Side-chain changes in a minibinder against a VOC domain-containing protein

The target is a VOC domain-containing protein from Bacillales.

Target sequence: MFQVGSVFVPVTNLEKSKKWYEEHLGVKEIDSWEGGAGFFFPQGSAQFGLIEVSRSQSTEFEINKSERNSFFNFVVDDIHVAFQQLKDAGVETTEIQDFSGMKHFDFFDPDQNVYSVVDEDLNSPFHKENVRTQQEKMRTTP

Starting binder sequence: SGVNQAALARFESKVSQKTRSLNRQTEYVLQKMGNTEEAQALIESLKRDFAKAVQGDYEEFLDEQ

Structure prediction before any mutation:
């Protein structure tokens, strides 16, 4: 049985970025080695790694010349709390965009790596259980 | 005389950010629900809210002229 063990992201200054990620994402270091460091989050099983690179790269891949997609998204317990904590700490963010109750924002690390945060709390209309409830209402409406 | 360039830049930035959000939200819906009729109905709702929000951004831009 496979599972995602780790994701890795490029950073240009490992020691600066280790401190930044610990401070703003609440990760805890597992180990460091030459050119890298591994971390875990307070919850979930996936680990997070930093790899030192000589120049800025990307945490997105190109779909085509005009479109890019994230390799992964973050989810959080409370998107408004997470947003406000990052913004108060001076982290560059977009505004929270709320379409039909589904919320999203982006934030940027010191290398301008962009990350998307998507709402997954139990009150979201897109949570699997909430969606099933909506489906049942649609079937029972005359 | 012309278009207020600072206002135009703000409008374009807001639309770009909302477009990114719509794309991420659509991908998330499809990932969690698959390409079902229910997923498509929710995506259409996202698109309607996006269009309304962009229209509001455009009206704000016009007010800054």

All structures and outcomes here come from computational prediction, and none is measured.

The first mutant changes Asp49→Leu in helix 2 of the starting binder, which serves as the baseline. Asp49 rests against target Phe99 and hydrogen bonds to the backbone and side chain of target Ser100. The mutant underperforms badly in silico and is set aside. It cannot be placed reliably on the target, possibly because leucine brings a branched, nonpolar group to a spot that offers hydrogen bonds.

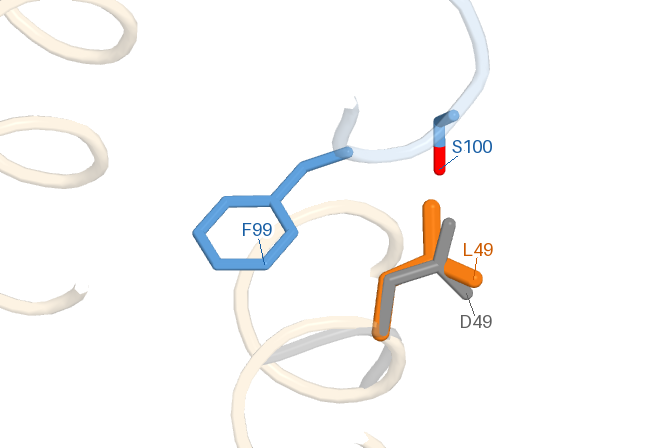
Binder Asp49→Leu overlaid on the baseline pose, with the old side chain in gray, the new one in orange, and target Phe99 and Ser100 in blue. Only one of the repeated predictions is pictured each time, with dashes for its possible hydrogen bonds; the text goes by what most predictions agree on, which may be fewer bonds.

Tyr28→Phe alters a ring on binder helix 1 that lies against target Met102, Val118 and Glu120. This mutant comes out far behind in the prediction, and the baseline stands. There is no dependable model of its contacts. Only a hydroxyl is removed, so this baseline may rely on a polar ring tip near target Glu120.

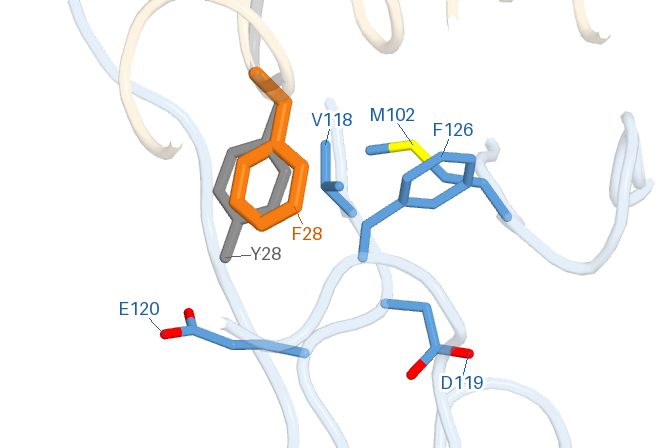
Binder Tyr28→Phe overlaid on the baseline pose, with target Met102, Val118 and Glu120.

Arg24→His replaces a helix 1 residue that forms a salt bridge with target Glu60, hydrogen bonds to target Ser70 and Ser116, and leans on target His104. The mutant is predicted to bind far worse, so arginine stays. Its position on the target is uncertain. Histidine is shorter and mostly uncharged, and probably cannot span the same polar partners.

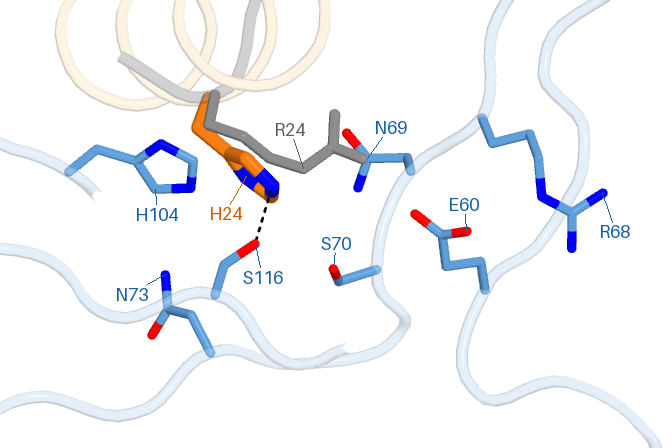
Binder Arg24→His among target Glu60, Ser70, His104 and Ser116.

Asp49→Ser returns to the binder residue that touches target Phe99 and hydrogen bonds to target Ser100. It comes out about level with the baseline in the prediction and is not adopted. Serine keeps the Phe99 contact and the bond to the Ser100 backbone, but loses the one to the side chain. Elsewhere, binder Arg24 gives up its bonds to target Ser70 and Ser116 and meets target Asn69, while binder Lys18 leaves target Gln97. Set beside leucine, serine suggests that a small polar group able to bond to the backbone is enough, even without a charge.

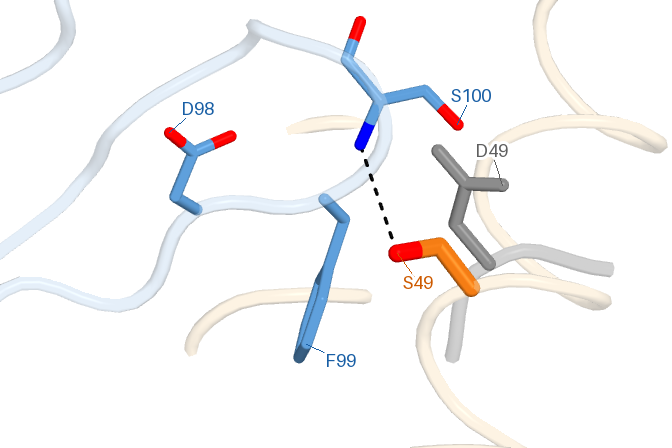
Binder Asp49→Ser beside target Asp98, Phe99 and Ser100.

In binder helix 2, Phe50→Leu changes a residue whose only target partner is Phe99. The result is a much poorer predicted binder, and phenylalanine is retained. No trustworthy complex emerges. Since leucine is also hydrophobic, the size or flat face of the ring is likely what matters against Phe99.

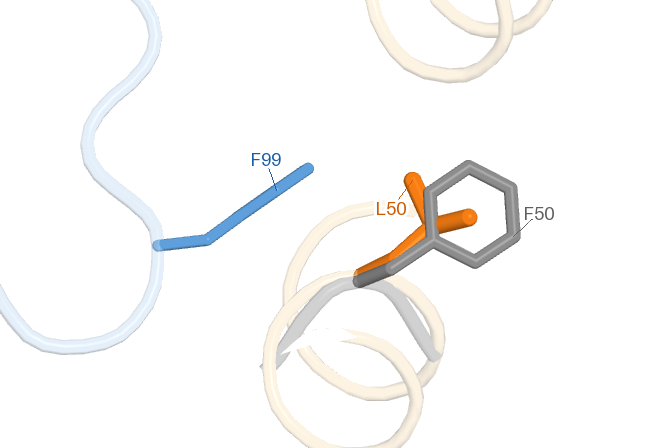
Binder Phe50→Leu overlaid on the baseline pose, next to target Phe99.

Ser21→Met lengthens a helix 1 side chain that sits against target Gln97 and His104 and hydrogen bonds to the latter. In silico, the mutant underperforms by a wide margin and is dropped. Its contacts cannot be read with confidence. Methionine lacks the hydroxyl and may be too large for the place where the helix meets the target's strands.

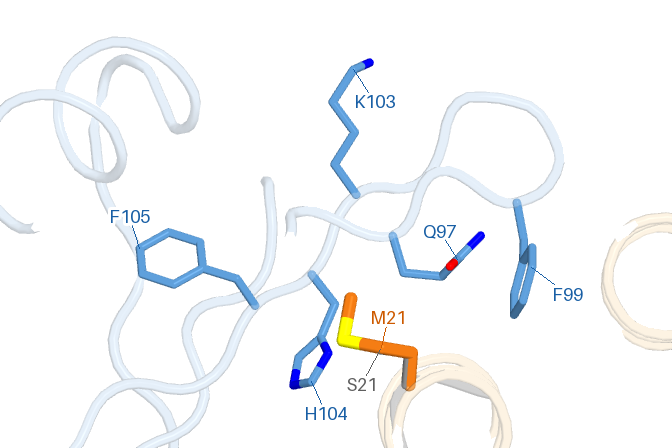
Binder Ser21→Met overlaid on the baseline pose, with target Gln97, Phe99 and His104.

Leu46→Met exchanges one hydrophobic residue for another in binder helix 2, where leucine contacts target Phe99 and Met102. The mutant outperforms the baseline in silico. Met46 keeps both contacts and adds a hydrogen bond from its backbone to target Ser100. Binder Arg24 also shifts, leaving target Ser70 to touch target Asn69 and bond to the backbone of target Arg68, and binder Gln25 loses its contact with Phe99. The flexible, unbranched methionine may let the helices settle more comfortably on the target. This mutant becomes the baseline.

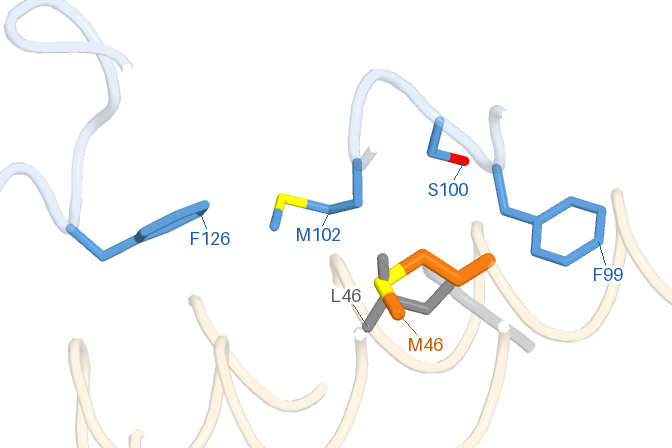
Binder Leu46→Met with target Phe99, Ser100, Met102 and Phe126.

On the Met46 baseline, Arg24→Asn shortens a binder residue that now hydrogen bonds to target Asn69 and the target Arg68 backbone, and lies along target His104 and Ser116. It comes out behind in the prediction and is not kept. Asparagine still touches His104 and forms a hydrogen bond to Ser116, but the links to Arg68 and Asn69 are gone. It seems to satisfy the near partners while falling short of the distant ones.

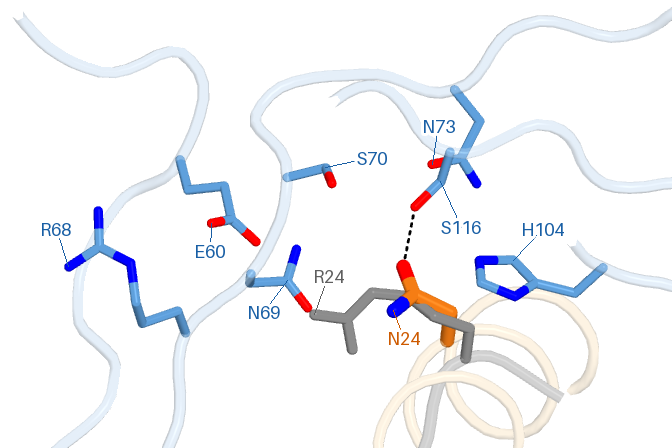
Binder Arg24→Asn among target Arg68, Asn69, His104 and Ser116.

Ser21→Gln puts an amide in place of the binder hydroxyl that bonds to target His104 beside target Gln97. Predicted binding is far worse, and serine stays. The model finds no convincing arrangement for the pair. Glutamine can form hydrogen bonds yet fares much as methionine does, which points to size as the likely difficulty.

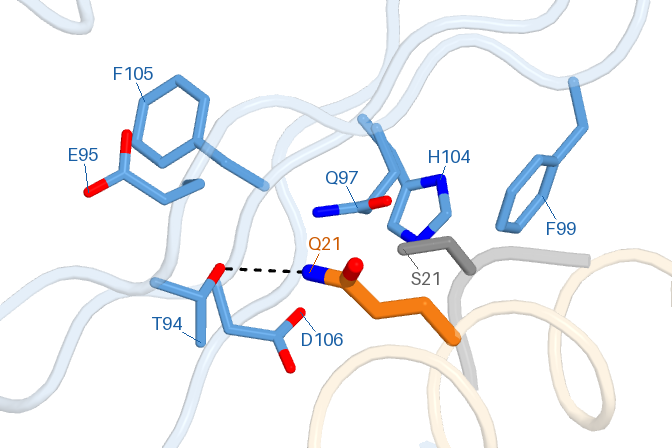
Binder Ser21→Gln near target Gln97, His104 and Asp106.

Ser21→His places a ring at the same binder position, where serine meets target Gln97 and His104. The mutant falls far behind the baseline in the prediction and is discarded. It has no reliable bound structure. The shared outcome of a nonpolar chain, an amide and a polar ring suggests that there is room here only for a small residue.

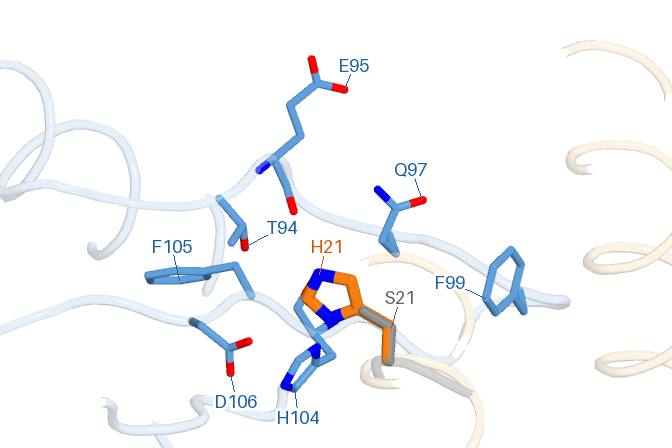
Binder Ser21→His overlaid on the baseline pose, with target Gln97, His104 and Asp106.

Arg24→Trp substitutes a large aromatic group for the binder arginine that reaches target Arg68, Asn69, His104 and Ser116. This is a far poorer predicted binder, leaving the baseline unchanged. How it would sit on the target is unresolved. Together with histidine and asparagine, tryptophan implies that neither bulk nor polarity alone replaces a long, flexible chain with a charged, hydrogen-bonding tip.

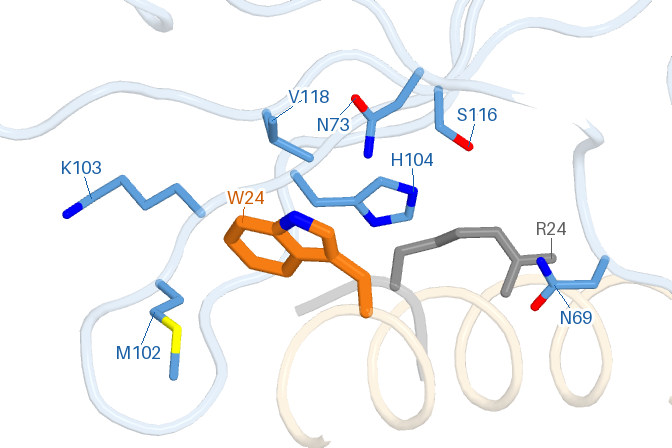
Binder Arg24→Trp among target Asn69, Asn73, His104 and Ser116.

Tyr28→Phe is now made on the Met46 baseline, in which the binder's tyrosine touches target Met102 and Val118. The two designs perform about equally in silico, and tyrosine is kept. Phenylalanine makes the same hydrophobic contacts. This change is very costly in the starting design, which differs only at binder position 46, so its effect depends on the background. One possible reason is that the tyrosine here has no contact with target Glu120 to lose. Another is that Met46 steadies the interface enough to spare the hydroxyl.

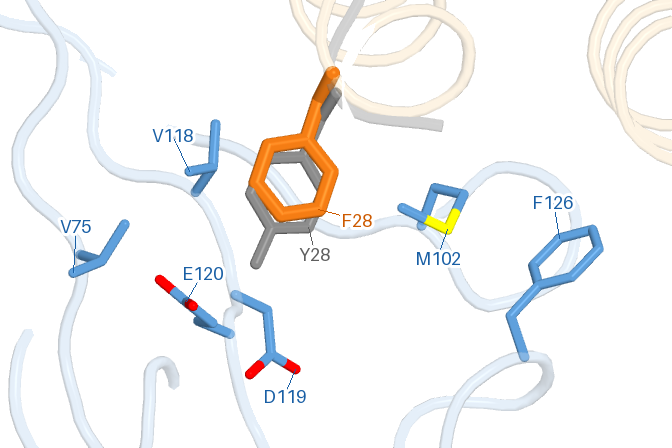
Binder Tyr28→Phe with target Met102, Val118 and Glu120.

Glu27→Asp trims one carbon from a binder helix 1 residue that only grazes target Asn69. The mutant underperforms in silico, so glutamate remains. Aspartate brushes Asn69 just as lightly, while binder Arg20 gains a contact with target Asp106 and binder Arg24 loses one with target Ser116. These small shifts do not clearly explain the result.

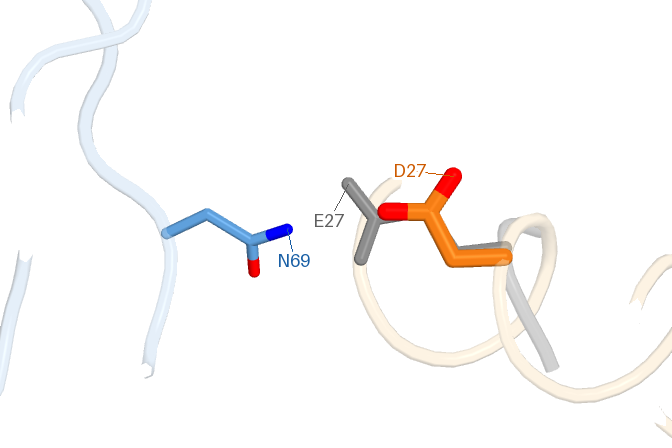
Binder Glu27→Asp beside target Asn69.

Gln25→Leu replaces a binder helix 1 amide that hydrogen bonds to the backbones of target Gln97 and Met102 and rests on target Met102 and His104. The mutant is predicted to bind better. Leucine gives up both hydrogen bonds, keeps the contacts with Met102 and His104, and adds one with target Lys103. A nonpolar side chain probably suits this patch of strand, since a buried amide must shed water and its hydrogen bonds may only just repay that cost. Leu25 joins Met46 in the baseline.

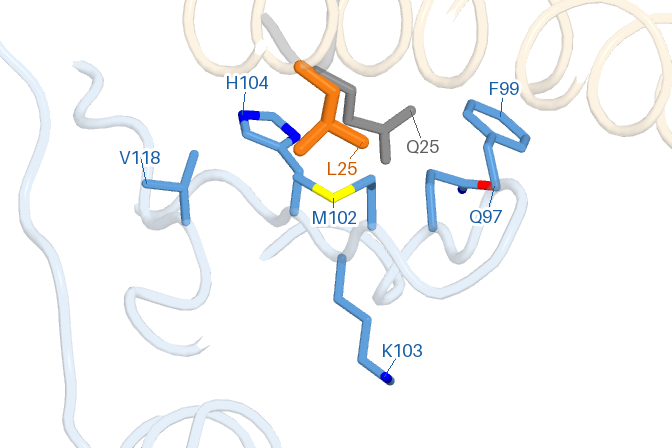
Binder Gln25→Leu with target Gln97, Met102, Lys103 and His104.

Glu27→Ile changes a binder residue that, in the new baseline, hydrogen bonds to target Asn69. The prediction puts this mutant far behind, and it is not carried forward. No well-defined complex is obtained. Isoleucine cannot make that bond, and its branching near the backbone is less favorable in a helix. Aspartate is also a poorer helix former than glutamate, so helix stability may contribute to both results at this position.

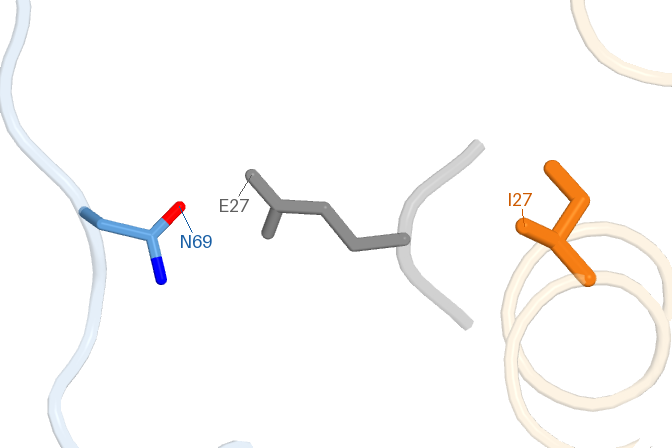
Binder Glu27→Ile overlaid on the baseline pose, beside target Asn69.

Glu38→Tyr introduces a ring in binder helix 2, where glutamate makes only glancing contact with target Phe126. Predicted binding is about the same, and the baseline holds. The tyrosine finds no consistent partner on the target, and binder Arg24 loses its contact with target Ser116. Position 38 appears to lie too far toward the rim for the ring to contribute.

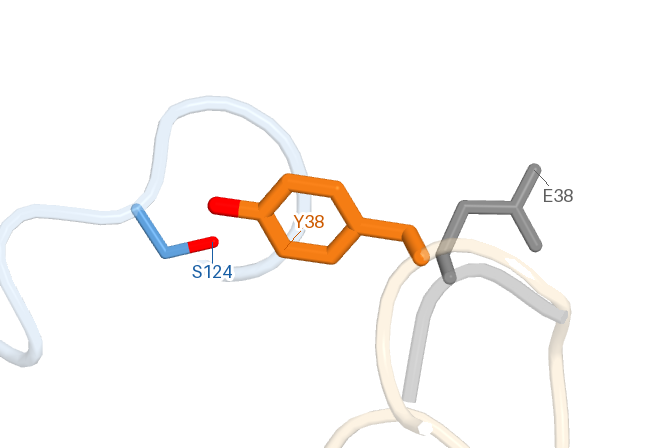
Binder Glu38→Tyr with target Ser124.

Phe50→Tyr adds a hydroxyl to the binder ring that rests against target Phe99. The mutant roughly matches the baseline in silico, so phenylalanine stays. Tyrosine preserves the Phe99 contact. Given the large loss with leucine, this supports the idea that the aromatic ring is the useful feature.

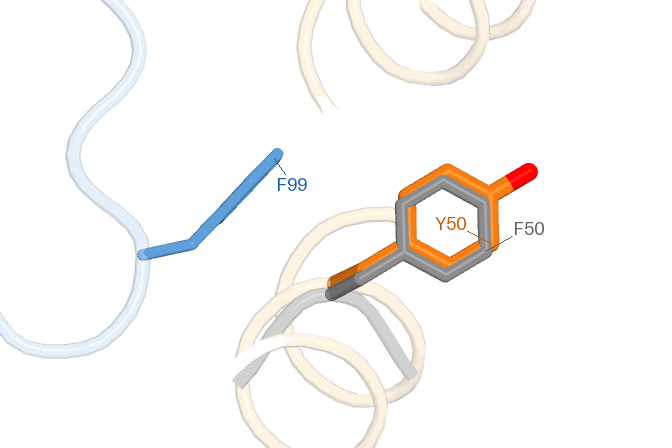
Binder Phe50→Tyr next to target Phe99.

The best design of the series carries Gln25→Leu and Leu46→Met. It comes out far ahead of the starting design in the prediction, and its interface is modelled with confidence.

Final binder sequence: SGVNQAALARFESKVSQKTRSLNRLTEYVLQKMGNTEEAQALIESMKRDFAKAVQGDYEEFLDEQ

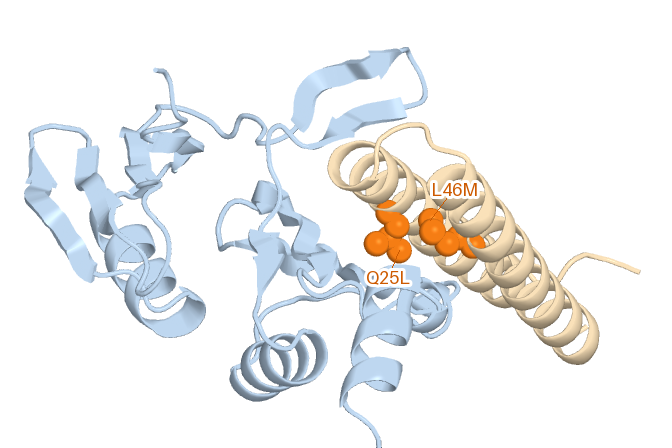
The whole final complex, with the target in pale blue, the binder in pale orange, and binder Leu25 and Met46 as orange spheres.

The predictions favor a binder that covers target Phe99 and Met102 with hydrophobic side chains from both helices. Binder Leu22, Met46 and Phe50 gather around Phe99, while binder Leu25, Tyr28, Val29, Leu42 and Met46 surround Met102. Methionine is preferred to leucine at 46, and leucine to glutamine at 25. Position 50 calls for an aromatic ring, either phenylalanine or tyrosine. Tyrosine is the safer choice at 28, where phenylalanine is tolerated in only one of two backgrounds and the final model shows a hydrogen bond to target Glu120.

Around this core, the predictions favor polar residues of suitable length. On the binder, these are a small serine at 21 against target His104, a long arginine at 24 reaching target Arg68 and Asn69, glutamate at 27 beside target Asn69, and aspartate or serine at 49 bonding to the backbone of target Ser100. Binder Arg20 forms salt bridges with target Glu60 and Asp106, and binder Ser45 bonds to target Ser100, although no mutant tests either. A ring at binder position 38 brings no predicted gain. The changes to avoid, by these predictions, are larger residues at 21, shorter or aromatic residues at 24, aspartate or isoleucine at 27, and leucine at 49 or 50.